The target is the YdhG-like domain-containing protein from Micrococcaceae.

Target sequence: MSVKQPAMSPSEMPVAEVLSRAPGTRRDEAEQLLALFQEITGLPPVVWAERIIGFGDYEYRYDSGHSGHAPLMAFAPGSAKHTIYLQSDFAVKWPELLGALGPHKASKACLYLGRLSKVNLEALRELLAASYALALTEAGQ

Starting binder, a nanobody numbered sequentially along the chain: DVQLVESGGGLVQPGGSLRLSCAASESISILWTMAWYRQGPGEQRELVAVILPFDETKYADSVKGRFTISRDNAKNMVYLLMSNLRPEDTAVYYCNRIGNRPWGQGTQVTVSS

Modelled complex:
């Protein structure tokens, strides 16, 4: 972290290009996540940072006058795992949903999933719904 | 998909109170996220209140301290208790489960002196 990270912005990159990078069954899983995120948010997907499929767009400002944009909820498909970007401290906020989810790893704002076939999709659906609803209220939406 | 039916709207004076009701077509899970929205004339539908898994609640800044969302899962009901109503609260109010495709017809709330 020796340099400032650049502000993220939405792009016109096709979602299909990001999905095509996931090999084999990972692509099918990425398409399942895409459909689920669209169902929960009712929003069109937009590519961020050439690899993140985001939903919604909100502006934030720092005291320095610097501003940026971020999606309200997003995921990045991958070959070894899928990364889901959720509200900070989601695992502390909704421990019962995490307990029902099946195999996963969690950080402060990221959920990591291996095989979706091992994940309780109803628990995932409700976790996404709760995180999205919270994001909406905090973004002033 | 869950069907929602809103009721309890009406005409009220500024400072008044109303309780809106929302009947769901099936039992409401404690794990579901349910929400109330409103839509004023010529405006987009906006989130007003949300009840998260295990009944944690959050509110839009414009209604904090005045509105309370609650639910009775055994009765398939979601409620919005509105107090200290203002003319700016005039709208059609809708209830839904987050991610659910169909919307109810809504219930009209009009705050006018």
């Amino acid at each position: 972290m020796s340099v400032k990270q650049p502000a993220m912005s939405p792009s016109e990159m096709p979602v299909a290009e990001v999905l095509s990078r996931a090999p084999g069954t990972r692509r099918d899983e990425a398409e399942q996540l895409l459909a689920l995120f669209q169902e929960i948010t009712g929003l069109p997907p937009v590519v961020w940072a050439e690899r993140i499929i985001g939903f919604g767009d909100y502006e934030y400002r720092y005291d320095s006058g610097h501003s940026g944009h971020a999606p309200l909820m997003a995921f990045a498909p991958g070959s070894a795992k899928h990364t889901i970007y959720l509200q900070s401290d989601f695992a502390v906020k909704w421990p019962e949903l995490l307990g029902a989810l099946g195999p996963h790893k969690a950080s402060k704002a990221c959920l990591y999933l291996g095989r979706l076939s091992k994940v309780n999709l109803e628990a995932l659906r409700e976790l996404l719904a709760a995180s999205y609803a919270l994001a909406l209220t905090e973004a002033g939406q | 998909d869950v069907q929602l039916v809103e009721s309890g709207g009406g005409l009220v004076q500024p400072g008044g109170s109303l309780r809106l009701s929302c009947a769901a077509s099936e039992s409401i899970s404690i794990l579901w996220t349910m929400a109330w929205y409103r839509q004023g004339p010529g405006e987009q539908r906006e989130l007003v209140a949300v009840i998260l898994p295990f009944d944690e609640t959050k509110y839009a800044d414009s209604v904090k301290g005045r509105f309370t969302i609650s639910r009775d899962n055994a009765k398939n009901m979601v409620y919005l208790l509105m107090s200290n109503l203002r003319p700016e609260d005039t709208a059609v109010y809708y209830c839904n489960r987050i991610g659910n495709r169909p919307w109810g017809q809504g219930t009209q709330v009009t705050v006018s002196s």

Everything below about structure and binding is computed; none of it has been measured in an assay.

Round 1 makes the replacement L31F in CDR1 of the binder. Predicted binding is greatly improved, and L31F is carried forward. In the starting design, the binder's L31 rests against the target's L97. In the new model, F31 keeps that contact and also touches the target's E96. A likely reason is size: phenylalanine offers a larger hydrophobic surface than leucine to place against L97.

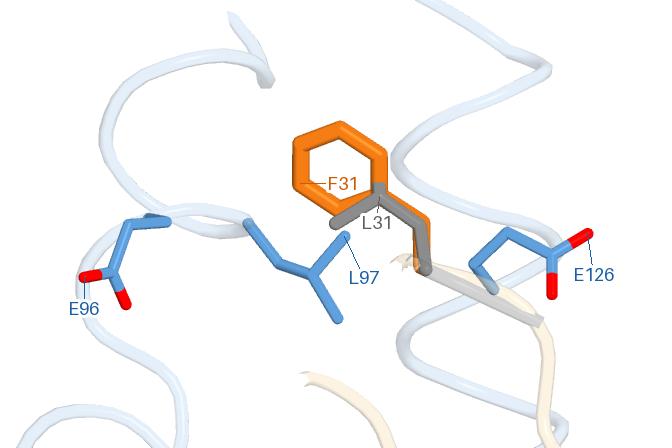
Close-up of L31F in the binder, with target residues E96, L97 and E126 drawn; the old side chain is gray, the new one orange and the target blue. Only one of the repeated predictions is pictured each time, with dashes for its possible hydrogen bonds; the text follows the consensus of the predictions, so the two can differ.

Round 2 turns to CDR2 with the replacement L52S. It is expected to hurt binding badly, so the incumbent stays. The binder's L52 sits against the target's A130 in the incumbent. With serine, the model does not settle on a placement that can be trusted, so no new contact can be read from it. The loss plausibly reflects polarity and size, since serine is smaller than leucine and brings a hydroxyl to a spot where a hydrophobic side chain had met an alanine.

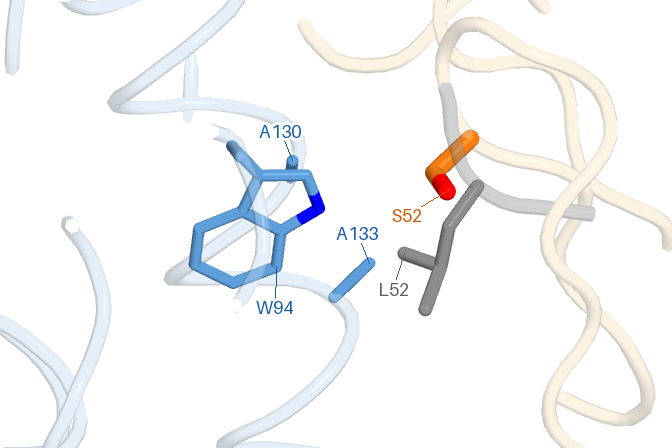
Close-up of L52S in the binder, with target residues W94, A130 and A133 drawn.

Round 3 tries L52T at the same CDR2 position. Computed binding again goes down by a large margin, and the incumbent is kept. The contact at stake is the one between the binder's L52 and the target's A130, and here too the modelled complex is too uncertain to show what the new side chain does. Threonine has a methyl group that serine lacks, but it is still smaller and more polar than leucine, which probably explains why it fares no better in kind.

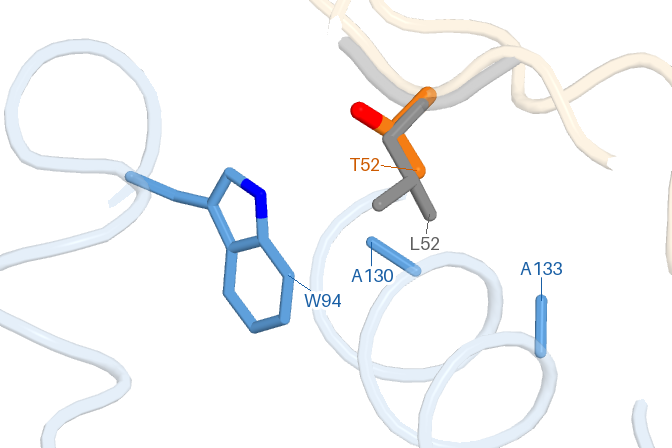
Close-up of L52T in the binder, laid onto the earlier design's pose, with target residues W94, A130 and A133 drawn.

Round 4 makes the replacement I30R in CDR1, next to F31. It is expected to enhance affinity, and the design becomes the new incumbent. The binder's I30 has no lasting contact with the target. R30, by contrast, forms a salt bridge with the target's E96. The simplest reading is that a charged side chain suits this spot beside an acidic residue better than a hydrophobic one with nothing to rest on.

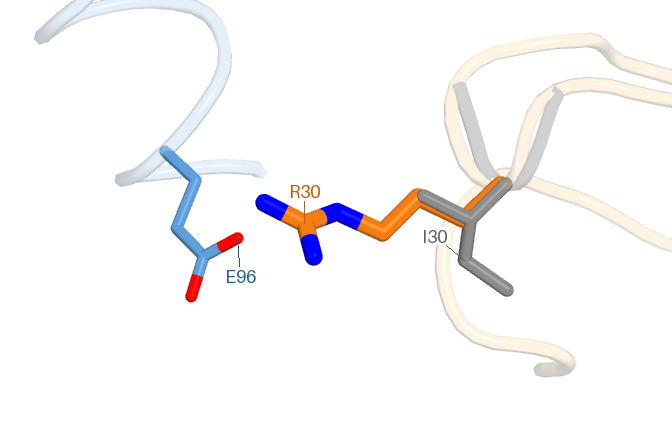
Close-up of I30R in the binder, with target residue E96 drawn.

Round 5 combines T33P in CDR1 with R97K in CDR3. Predicted binding is essentially unchanged, and the incumbent stays. The binder's T33 touches the target's A129, while P33 reaches A129, A130 and A133. At the other site, R97 has a salt bridge with the target's E126 that K97 does not keep. Elsewhere, the binder's S29 gains a hydrogen bond to E126 and W32 gains contacts with I40 and R125, while V50 loses A133 and I98 loses A129. Gains and losses may offset each other, but the pair cannot be split into separate effects.

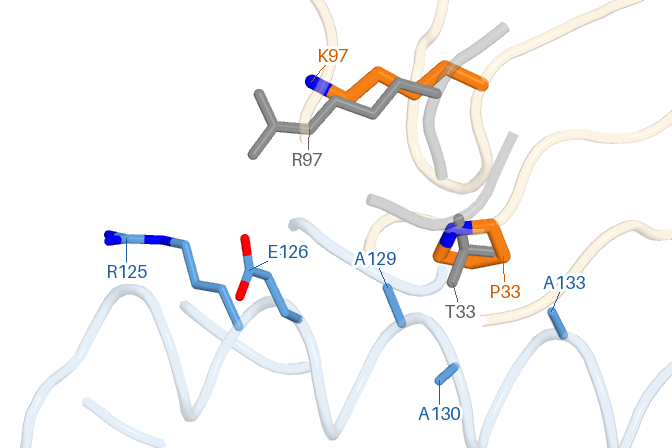
Close-up of T33P and R97K in the binder, with target residues R125, E126, A129, A130 and A133 drawn.

Round 6 pairs R30I, which restores the starting residue in CDR1, with G99A in CDR3. The combination is expected to reduce affinity severely, and neither replacement is kept. R30 gives up its salt bridge with the target's E96, and I30 finds no steady contact in its place. At the other site, G99 has only a slight contact with the target's E39 and I40, whereas A99 rests on R125 and makes a hydrogen bond to it through its backbone. The lost charge pairing probably contributes, but how much of the damage belongs to G99A is unknown.

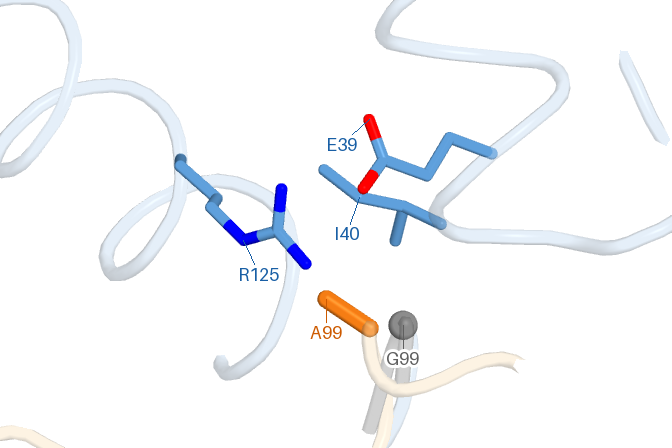
Close-up of G99A in the binder, with target residues E39, I40 and R125 drawn.

Round 7 makes a single replacement in CDR3, R97L. Computed binding goes down sharply, and the incumbent is retained. The binder's R97 holds a salt bridge with the target's E126, and L97 has no steady contact with the target at all. T33 picks up a contact with the target's A130, while the framework residue L47 loses its contact with L136. The likely problem is the loss of positive charge near an acidic residue. Lysine, which keeps that charge, was tolerated in round 5 alongside T33P, even though its salt bridge was not seen.

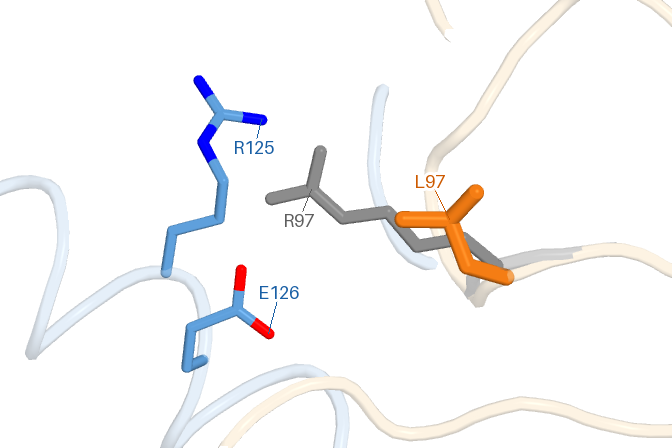
Close-up of R97L in the binder, with target residues R125 and E126 drawn.

Round 8 changes neighboring CDR1 residues together, F31Y and W32R. Predicted binding is reduced, and the incumbent stays. F31 touches the target's L97 and E126, but Y31 keeps only L97. W32 rests on E126, and R32 does the same while adding a salt bridge. The extra charge pairing therefore does not rescue the design. Tyrosine's added polarity may suit the surface around L97 less well, though the data do not show which replacement does the harm.

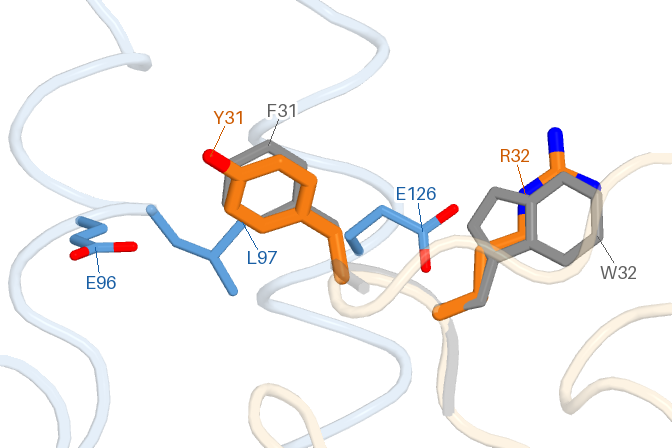
Close-up of F31Y and W32R in the binder, with target residues E96, L97 and E126 drawn.

Round 9 joins F31L, a return to the starting residue in CDR1, with G99A in CDR3. The pair is expected to hurt, and the incumbent is not replaced. L31 still touches the target's L97 and gains E96, but loses the contact F31 had with E126. A99 rests on the target's I40, where G99 has only a faint contact with E39 and I40. Leucine's smaller surface is a plausible cause, in line with round 1, but a cost from G99A cannot be excluded.

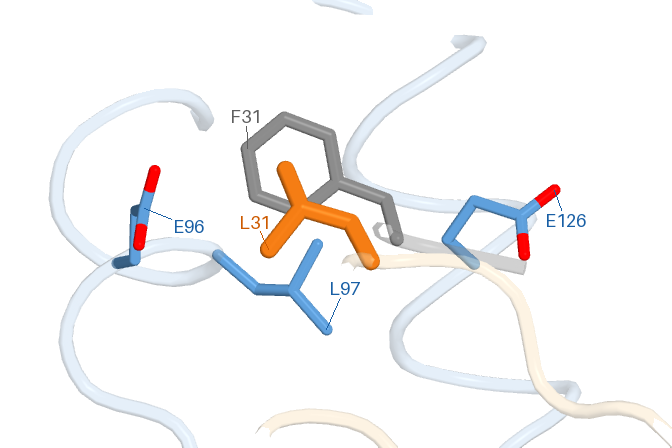
Close-up of F31L in the binder, with target residues E96, L97 and E126 drawn.

Round 10 makes the replacement W32H in CDR1. Predicted binding comes out about level with the incumbent, which is therefore kept. The binder's W32 lies against the target's E126, and H32 occupies the same place with the same partner. The preserved contact fits the flat result, and suggests that the full size of tryptophan is not essential here.

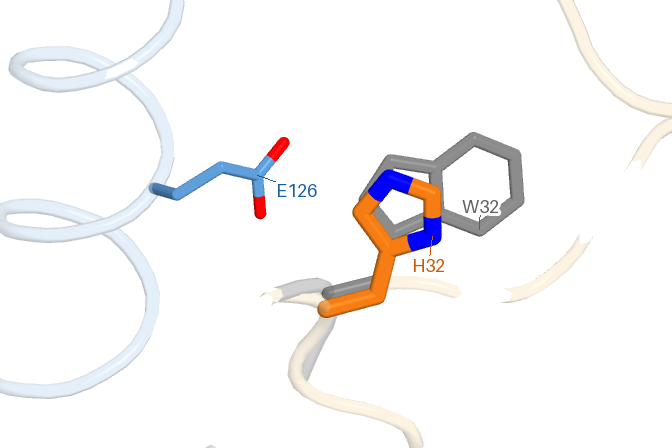
Close-up of W32H in the binder, with target residue E126 drawn.

Round 11 places proline in CDR3 with I98P. It is expected to reduce affinity by a large amount, and the incumbent stands. The binder's I98 sits against the target's A129 and A133; P98 keeps A129 but loses A133. The framework residue L47 also drops its contact with the target's L136. Proline has a smaller hydrophobic side chain than isoleucine and a more rigid backbone, and either could plausibly be responsible.

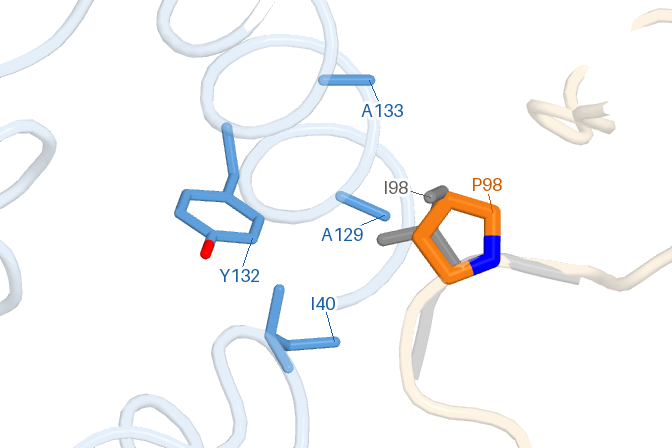
Close-up of I98P in the binder, with target residues I40, A129, Y132 and A133 drawn.

Round 12 makes two replacements in CDR2, L52F and F54G. Predicted binding is improved, and both are carried forward in a new incumbent. L52 touches the target's A130, while F52 reaches W94, A130, A133 and L134. F54 had rested on the target's E96, and G54 leaves that contact empty. The binder's R101 gains a hydrogen bond to the backbone of the target's E39, while L47 loses L136 and V50 loses A133. The larger aromatic surface at position 52 could help, as could removing a hydrophobic side chain from acidic E96, but this round alone cannot separate them.

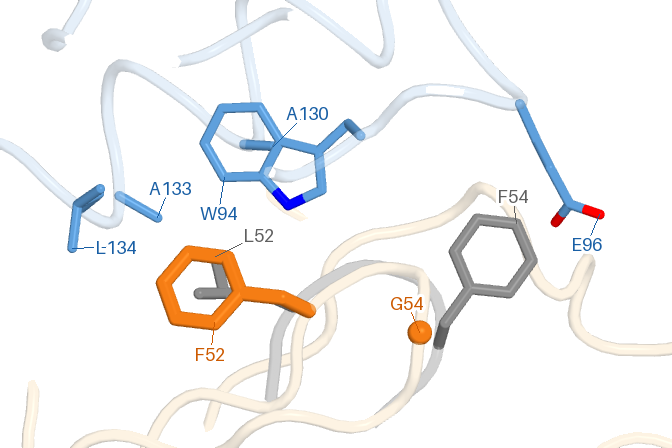
Close-up of L52F and F54G in the binder, with target residues W94, E96, A130, A133 and L134 drawn.

Round 13 returns to CDR1 with W32N. The computed result is no real change, so the incumbent stays. W32's contact with the target's E126 gives way to a hydrogen bond from N32 to the same residue. In this model the binder's R97 also loses its salt bridges with E122 and E126, which would normally look costly. The new hydrogen bond may compensate in part, but the contacts do not fully explain the flat outcome.

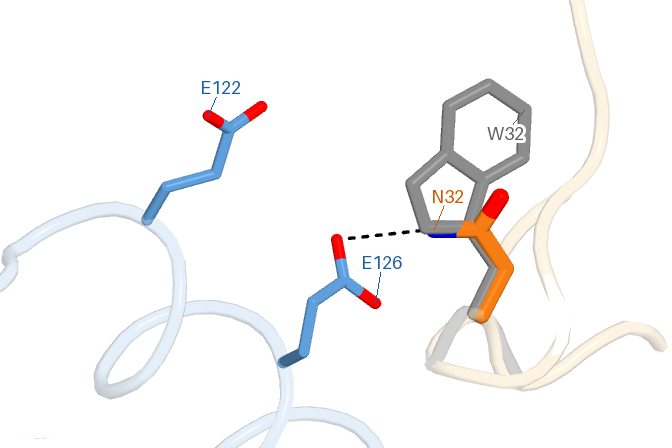
Close-up of W32N in the binder, with target residues E122 and E126 drawn.

Round 14 makes the replacement F52L in CDR2, leaving G54 in place. Predicted binding is unchanged, and the incumbent is kept. F52's contacts with the target's W94, A130, A133 and L134 shrink to A130 alone for L52. The binder's L47 regains L136, while K58 loses a salt bridge with the target's E138. Since leucine does about as well here, phenylalanine is probably not the main source of the gain in round 12, which points toward F54G.

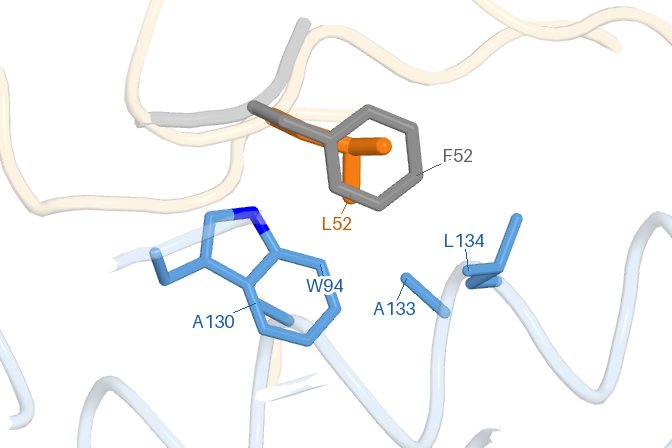
Close-up of F52L in the binder, with target residues W94, A130, A133 and L134 drawn.

Round 15 tests R30S in CDR1. Computed binding neither rises nor falls appreciably, and the incumbent remains. R30's salt bridge with the target's E96 disappears, and S30 makes no steady contact. The binder's F31 gains a contact with the target's A100, while the backbone hydrogen bond from G99 to R125 is lost. The salt bridge is evidently not indispensable in this design; part of the benefit of I30R may have come simply from replacing a hydrophobic residue with a polar one.

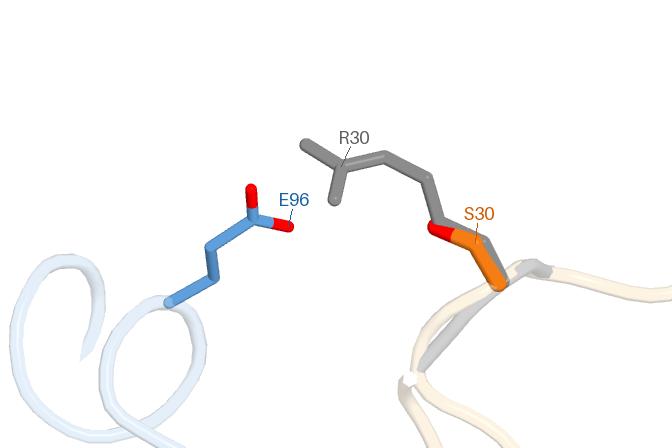
Close-up of R30S in the binder, with target residue E96 drawn.

Round 16 puts histidine at two positions, F31H in CDR1 and F52H in CDR2. The pair is expected to hurt badly, and the incumbent is unchanged. H31 still touches the target's E96 and L97 but loses E126; H52 keeps A130, A133 and L134 but loses W94. V50 regains A133, while P53 loses L97 and R101 loses its hydrogen bond to the backbone of E39. Histidine is aromatic but more polar than phenylalanine, a likely handicap on these largely hydrophobic patches, though the two effects cannot be told apart.

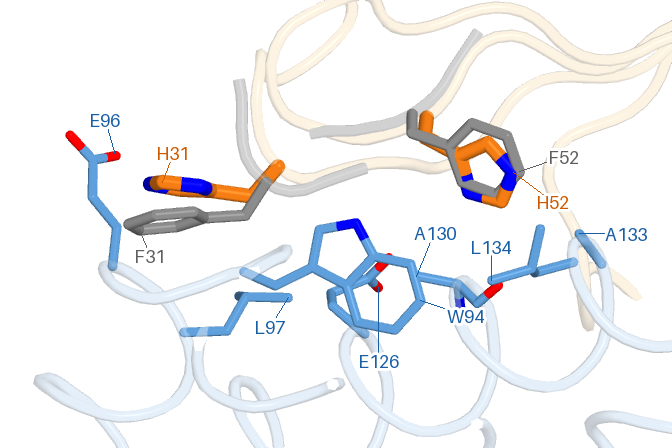
Close-up of F31H and F52H in the binder, with target residues W94, E96, L97, E126, A130, A133 and L134 drawn.

The best design overall is the incumbent from round 12, carrying I30R, L31F, L52F and F54G, with predicted binding far better than the starting design's.

Final binder sequence: DVQLVESGGGLVQPGGSLRLSCAASESISRFWTMAWYRQGPGEQRELVAVIFPGDETKYADSVKGRFTISRDNAKNMVYLLMSNLRPEDTAVYYCNRIGNRPWGQGTQVTVSS

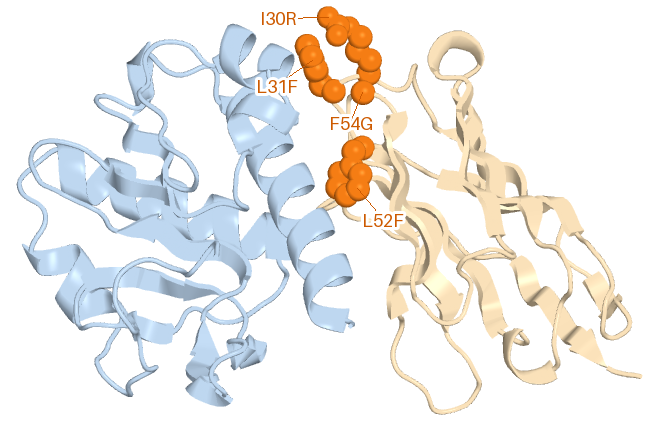
The whole final complex, with the target pale blue, the binder pale orange and the side chains that differ from the start shown as orange spheres.

The predictions favor a binder that sets hydrophobic side chains against the target's W94, L97, A129, A130, A133 and L134, and places positive charge near its acidic residues. Position 31 favors phenylalanine over leucine; tyrosine and histidine appeared only in pairs that did worse. Position 52 needs a hydrophobic side chain: leucine and phenylalanine serve about equally well in the final setting, while serine and threonine are to be avoided. At position 98, isoleucine is favored over proline.

Position 97 calls for positive charge near E122 and E126. Arginine is the safe choice, lysine looks tolerable from a paired test, and leucine is strongly disfavored. At position 30, arginine beats isoleucine and can pair with E96, yet serine does as well later, so polarity may matter more than the salt bridge. Position 32 is permissive, accepting tryptophan, histidine or asparagine beside E126; arginine was tried only together with F31Y, in a pair that did worse.

Glycine at position 54 seems preferable to phenylalanine near E96, an inference from rounds 12 and 14 together. Alanine at position 99 is best treated with caution, since both pairs containing it did worse, but it was never tested alone. Proline at position 33 is likewise unresolved, having been tried only with R97K. Contacts are a useful but imperfect guide here: some salt bridges vanish from the models without any predicted cost, and a new one does not guarantee a gain.